# Mutating a nanobody against a CopZ zinc binding domain-containing protein

The target was a bacterial CopZ zinc binding domain-containing protein.

Target sequence: MNGEADMRNETMFKTCPMCAMNWGTRVDFLHDRTLKLNGYQADFDDLDSGLFLFTHTVDGCCTTMAIRVRDFIDLYSGDKFEQRKTGTEECPGYCLHRDRLEPCGARCECAFVREIIQIILNFPKIPA

Starting nanobody, numbered sequentially rather than by an antibody scheme: EVQLVESGGGLVQPGGSLRLSCAASGFTINDDGSIGWVRRAPGKGEELVAGISARYGYTSYADSVKGRFTISADISKNTAYLQMNSLRVEDTAVYYCANIVYDFSRGGRDYYYWGQGTLVTVSS

The two are predicted to dock like this:
């Protein structure tokens, strides 16, 4: 029996579990300059289930929030590749380290995620 | 392998002070989101007492400890600290250091590294 009621059914994207700040849409979330994308945890068995790590950097909050790649999948509509390049000489290894957010030029199954990371990092910010 | 090792607990009278330490290994506290202190008292659930984002310099405190407890980090020693002043009987608990991440897809803390805990007893 879960008391998490109807307020979550109104076009809510995420709510900060520490300070209760609410982002009603993904655009609101991505525009917020206090949210820092600082990590990516790859899931090589299911790339859509990988995690983006965002830290909410405001006084009174230091929460790091893990959000699935799938919540951002439609930000990128370009080329996708099927070959796994992880562990090969072509792969620079960034997806093996959470804190490496660099773009990757490999024609790799992971490349679309690296593109999404760049879109998020370069997303226009508005004053808080 | 990630380890968090707590120290500094003990028996103290009301109004006293203790400083807890959390030495991290296997990850760098500056790079891995947030680290914090969680306490558990008999018959009560977990309470996130204090958290710090060492990389960004932000802190958070439970209302029950604001003004009395101070969290800090020494990045060069890869260690977080909890300074507990003006201790009350209600602060009696096992205090755990944890690497804290909230995973929305799992409805809660998906994982965090926990130490073994250090007992703080506040009693006359």
């Amino acid at each position: 029996m879960n008391g998490e009621a109807d307020m979550r059914n109104e076009t809510m994207f995420k709510t900060c579990p520490m300070c209760a700040m609410n982002w009603g849409t993904r655009v609101d979330f991505l525009h917020d300059r206090t949210l820092k994308l600082n990590g990516y945890q790859a899931d090589f068995d299911d790339l859509d289930s990988g995690l983006f790590l965002f830290t909410h950097t405001v006084d009174g909050c230091c929460t790091t929030m893990a959000i699935r790649v799938r919540d951002f999948i439609d930000l990128y509509s370009g080329d996708k590749f099927e070959q796994r390049k992880t562990g090969t000489e072509e792969c620079p290894g960034y997806c093996l380290h959470r804190d490496r957010l660099e773009p990757c030029g490999a024609r790799c199954e992971c490349a679309f995620v690296r593109e999404i990371i760049q879109i998020i990092l370069n997303f226009p910010k508005i004053p808080a | 392998e990630v380890q968090l090792v707590e120290s500094g607990g003990g028996l103290v009278q009301p109004g006293g002070s203790l400083r807890l330490s959390c030495a991290a290994s296997g990850f760098t506290i500056n790079d891995d989101g947030s680290i914090g202190w969680v306490r558990r008292a008999p018959g009560k659930g977990e309470e996130l007492v204090a958290g710090i984002s060492a990389r960004y310099g932000y802190t958070s405190y439970a209302d029950s400890v604001k003004g009395r407890f101070t969290i800090s980090a020494d990045i060069s020693k890869n260690t977080a600290y909890l300074q507990m002043n003006s201790l009350r009987v209600e602060d009696t608990a096992v205090y755990y250091c944890a690497n804290i991440v909230y995973d929305f897809s799992r409805g809660g803390r998906d994982y965090y590294y926990w130490g073994q805990g250090t007992l703080v007893t506040v009693s006359s």

All structures and outcomes were computed rather than measured, with each mutation judged by how its predicted interface scored.

Round 1. S34→F + T59→F was predicted to impair binding relative to the start. In the binder's CDR1, S34 had hydrogen bonded to target T64 and the backbone of C62, while T59 in CDR2 had shared a backbone hydrogen bond with target G60. The variant could not be placed reliably on the target. Aromatic rings may have crowded these small polar sites, though neither mutation was tested alone.

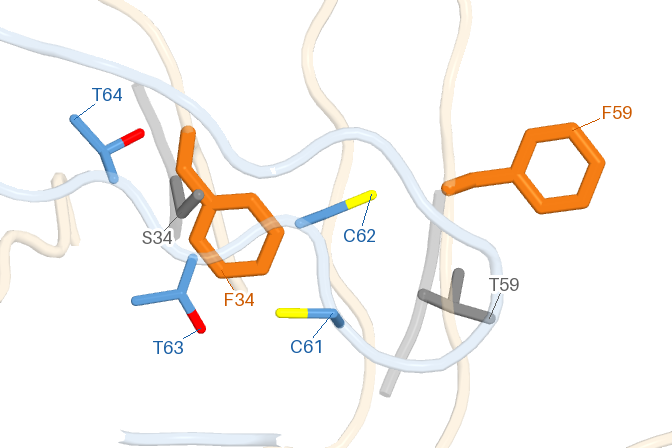
S34→F + T59→F near target C61, C62, T63 and T64, with old side chains in gray, new ones in orange and target residues in blue. The close-ups each come from a single predicted structure, whose polar contacts are dashed; the text counts only contacts that most of the models share.

Round 2. The calculation disfavored Y58→G + R106→G, so the start remained the working design. Binder Y58 in CDR2 had rested against target T57 and V58, whereas R106 in CDR3 had no consistent partner. The variant's pose was uncertain. Losing the tyrosine's packing was a plausible cause, but either glycine could also have loosened its loop.

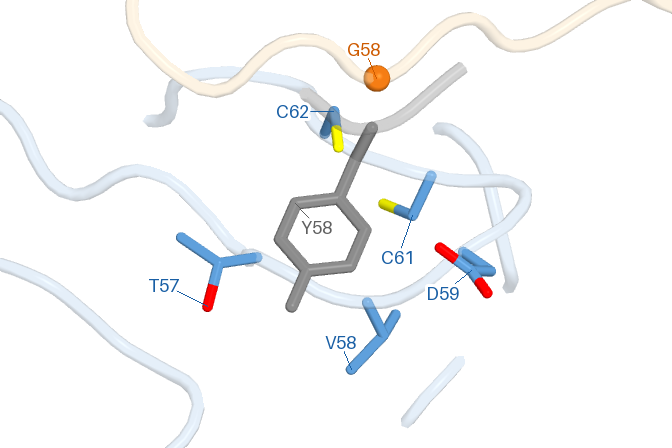
Y58→G beside target T57, V58, D59, C61 and C62.

Round 3. With Y111→I, predicted affinity was lower. This CDR3 tyrosine had made no lasting contact with the target, yet the isoleucine variant lacked a dependable pose. The contacts did not explain the result.

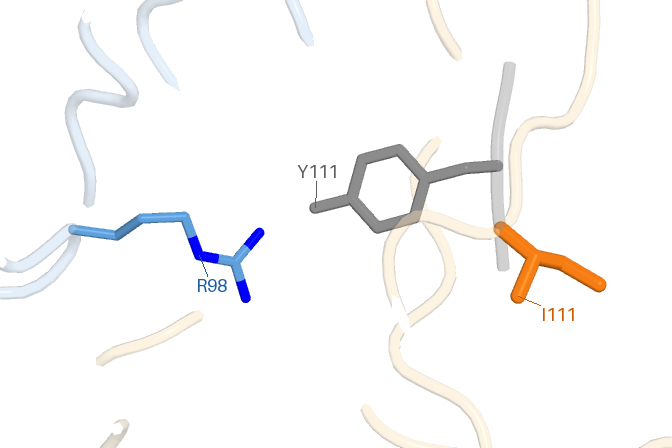
Y111→I, shown with target R98.

Round 4. Y102→W was inferior by the score. Binder Y102 in CDR3 had packed against target P17, and its backbone had hydrogen bonded to those of target strand residues T64 and A66. No convincing complex emerged with tryptophan. The larger ring may have been hard to fit beside P17 without pulling the backbones out of line.

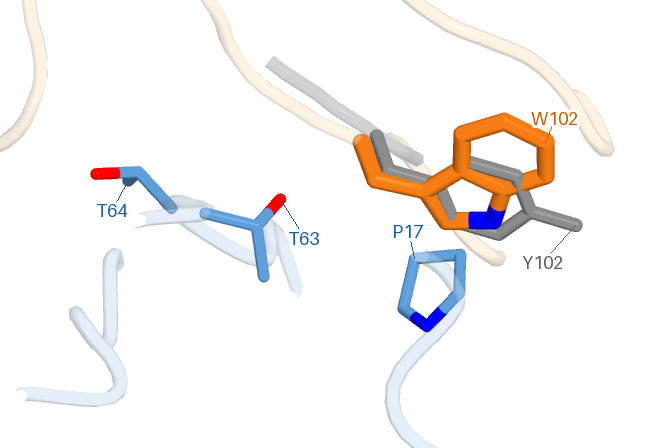
Y102→W next to target P17, T63 and T64.

Round 5. Y113→W was expected to reduce affinity. The CDR3 tyrosine had only grazed target R98, and the variant's placement was unreliable. Tryptophan can stack well against arginine, but no such benefit appeared, and so slight a starting contact left the loss unexplained.

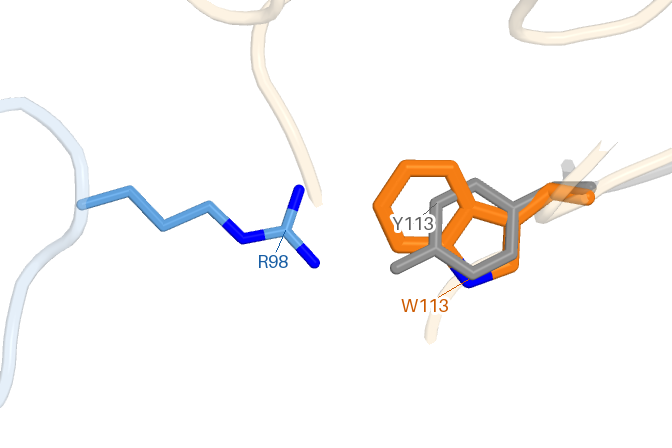
Y113→W near target R98, with the variant laid onto the earlier design's pose.

Round 6. F104→H was disfavored by the calculation. In CDR3, F104 had nestled against target K14, M65 and I67 while pairing its backbone with that of A66. With histidine, the binder had no well-defined position. A smaller, more polar ring was probably a poor match for methionine, isoleucine and the hydrocarbon stem of lysine.

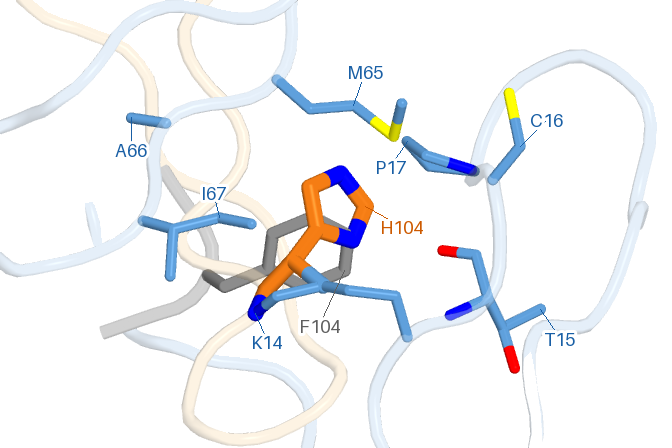
F104→H among target residues including K14, M65, A66 and I67.

Round 7. S53→P + Y111→I was predicted to impair binding, leaving the start as the working design. Binder S53 in CDR2 had touched target C62, Y111 in CDR3 had no regular partner, and the variant gave no trustworthy pose. Proline may have strained CDR2, but Y111→I had already lost on its own, so the proline's effect remained unknown.

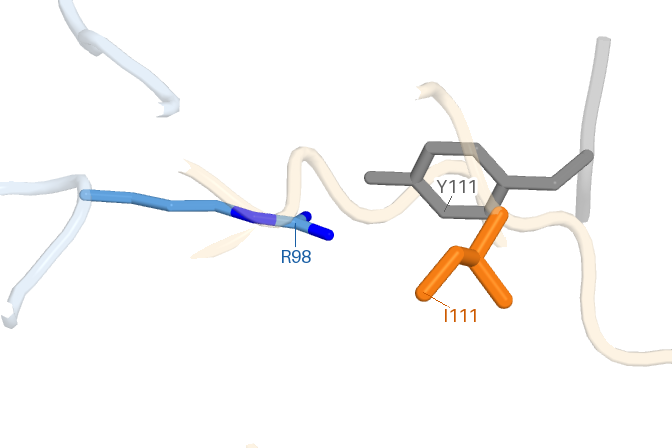
Y111→I and target R98, with the variant superimposed on the earlier design's pose.

Round 8. S34→N + Y58→L was predicted to improve binding and became the working design. Binder N34 kept the serine's hydrogen bonds to target T64 and the C62 backbone. L58 retained the packing against target T57 and V58 and also reached C62. Elsewhere, binder V101 gained contact with target A66, while binder T59 lost its backbone bond to G60 and binder S60 stopped packing against M18. Leucine's branched, nonpolar side chain may have suited its patch, but the credit could not be divided between the mutations.

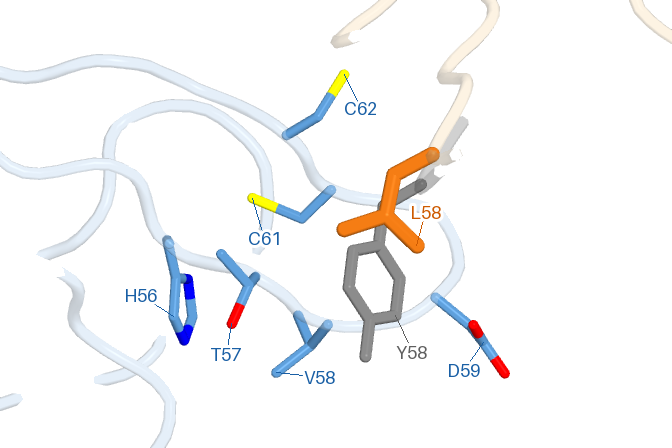
Y58→L with target residues including T57, V58 and C62.

Round 9. For N34→S + S105→G, predicted affinity was lower than for the working design. The restored serine at binder position 34 made the same hydrogen bonds as asparagine. In CDR3, S105 had both packed against and hydrogen bonded to target R68, and glycine kept neither interaction. That loss was the more visible explanation, although the reversion could also have contributed.

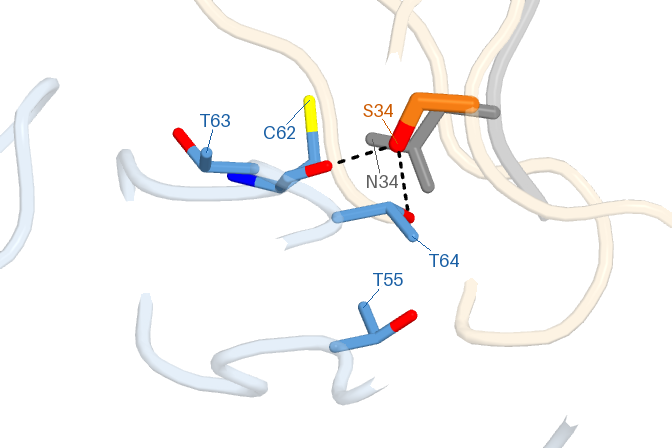
N34→S beside target T55, C62, T63 and T64.

Round 10. L58→G was far inferior by the score. The binder's leucine had covered target T57, V58 and C62, and without it the complex could not be modelled with confidence. Unlike round 2, this isolated the glycine, suggesting that position 58 needed a side chain to fill the patch, steady CDR2, or both.

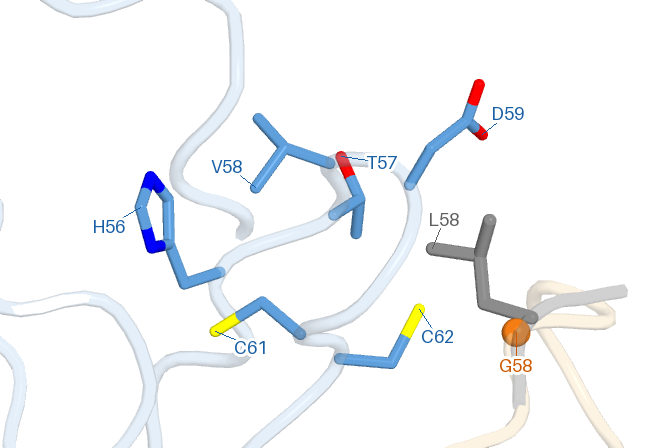
L58→G with target residues including T57, V58 and C62.

Round 11. The calculation favored N34→E, which was carried forward. In place of asparagine's hydrogen bonds, binder E34 packed against target C62 and used its own backbone to bond with T64. Glutamate's longer, flexible side chain may have fitted this surface better. No salt bridge appeared, so the contacts gave no reason to credit its charge.

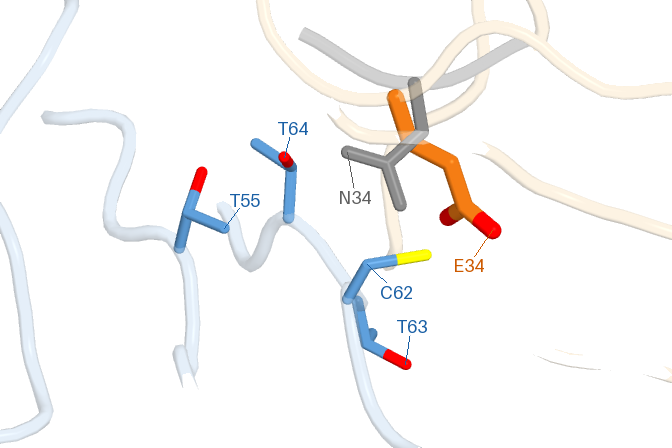
N34→E beside target T55, C62, T63 and T64.

Round 12. I52→E was expected to reduce affinity sharply and was dropped. Binder I52 in CDR2 had only brushed target C62. Glutamate found no stable partner, and the nanobody adopted a different pose. Such a marginal contact hardly explained the loss; perhaps isoleucine supported the binder's own hydrophobic packing, where a charge would be costly.

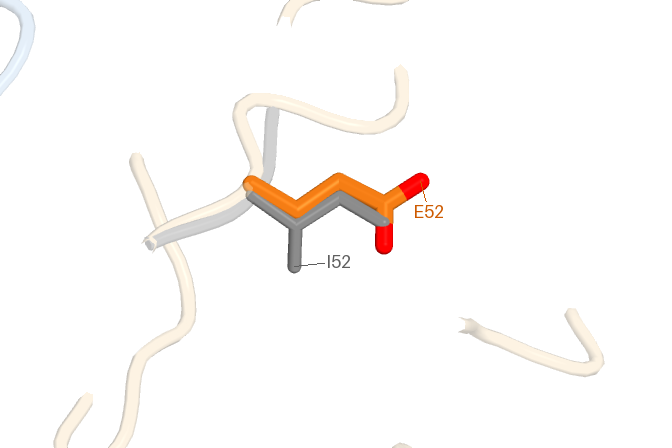
I52→E, with the old binder laid onto the new pose and no target residue close enough to draw.

Round 13. D32→P was expected to enhance affinity greatly and joined the working design. Binder D32 in CDR1 had formed a salt bridge with target R98. Proline instead settled against target N38, G39, L53, R98 and D99, and its backbone hydrogen bonded to T64, while binder E34 lost its bond there. Neighboring binder D31 took over the R98 salt bridge and no longer sat against the like-charged target D99. The rigid ring probably added packing while shaping CDR1 so that its charges were better paired.

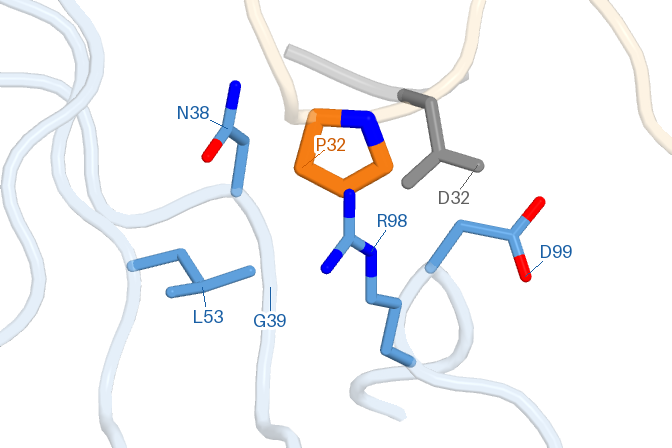
D32→P among target N38, G39, L53, R98 and D99.

Round 14. I100→N + F104→Y, both in CDR3, was strongly disfavored by the calculation. Binder I100 had lightly touched target T64, whereas asparagine held no contact. Y104 preserved the packing against target K14, T15, M65 and I67 and the backbone bond to A66, and added a hydrogen bond to the T15 backbone. Binder V101 gained contact with target T64, but P32's backbone bond moved from T64 to R98, and binder D31 again approached target D99. That repulsion, or the cost of burying new polar groups, may have outweighed the added bond. Neither mutation could be blamed alone.

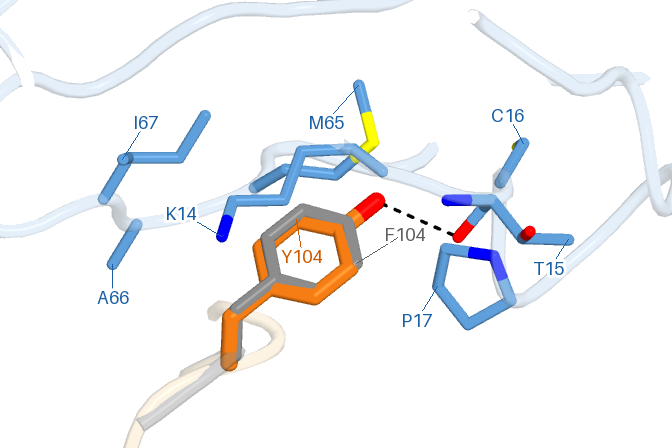
F104→Y among target residues including K14, T15, M65, A66 and I67.

Round 15. Predicted affinity was much lower with E34→W, and the working design stood. Binder E34 had lain against target C62, while the tryptophan variant had no reliable placement. Serine, asparagine and glutamate had all been accommodated here, and both variants bearing an aromatic ring had lost, which suggested limited room.

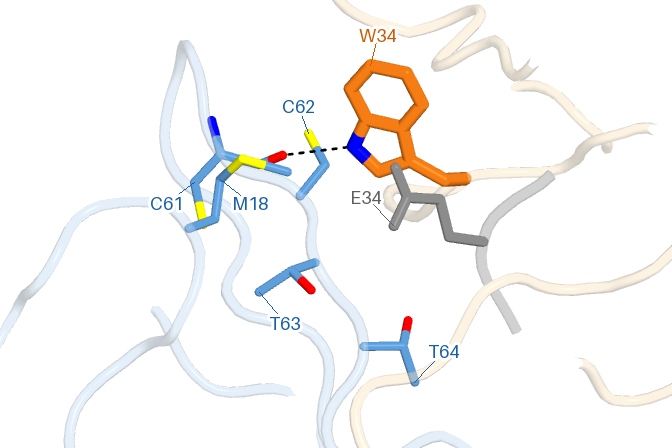
E34→W near target M18, C61, C62, T63 and T64.

The best design overall came from round 13. It differed from the start by D32→P + S34→E + Y58→L, had a confidently modelled interface and was far superior by the score.

Final sequence: EVQLVESGGGLVQPGGSLRLSCAASGFTINDPGEIGWVRRAPGKGEELVAGISARYGLTSYADSVKGRFTISADISKNTAYLQMNSLRVEDTAVYYCANIVYDFSRGGRDYYYWGQGTLVTVSS

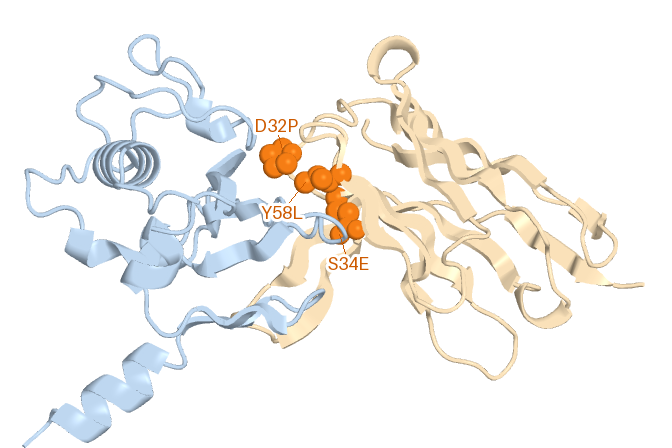
The whole final complex, with the target in pale blue, the binder in pale orange and side chains that differ from the start as orange spheres.

Against this target, the predictions favored a CDR3 that paired its backbone with target T64 and A66. Its side chains completed the fit: Y102 against target P17, V101 against A66, and the nonpolar ring of F104 against K14, T15, M65 and I67. Target R68 was met by a salt bridge from binder D103 and a hydrogen bond from S105.

In CDR1, the calculation preferred proline at 32 against the target surface around L53, with acidic D31 paired to target R98 and clear of D99. Glutamate was the preferred residue at binder position 34, beside target C62. In CDR2, the favored design placed hydrophobic L58 on target T57 and V58, with the unchanged binder R55 and Y56 packing nearby.

The predictions argued against bulky aromatics at binder position 34, glycine at 58, a negative charge at 52, a larger ring at 102 and histidine at 104. Less certainly, they discouraged making I100 and F104 more polar or removing the S105 side chain. They also favored keeping Y111 and Y113, which, like I52, were costly to replace despite having little or no contact with the target.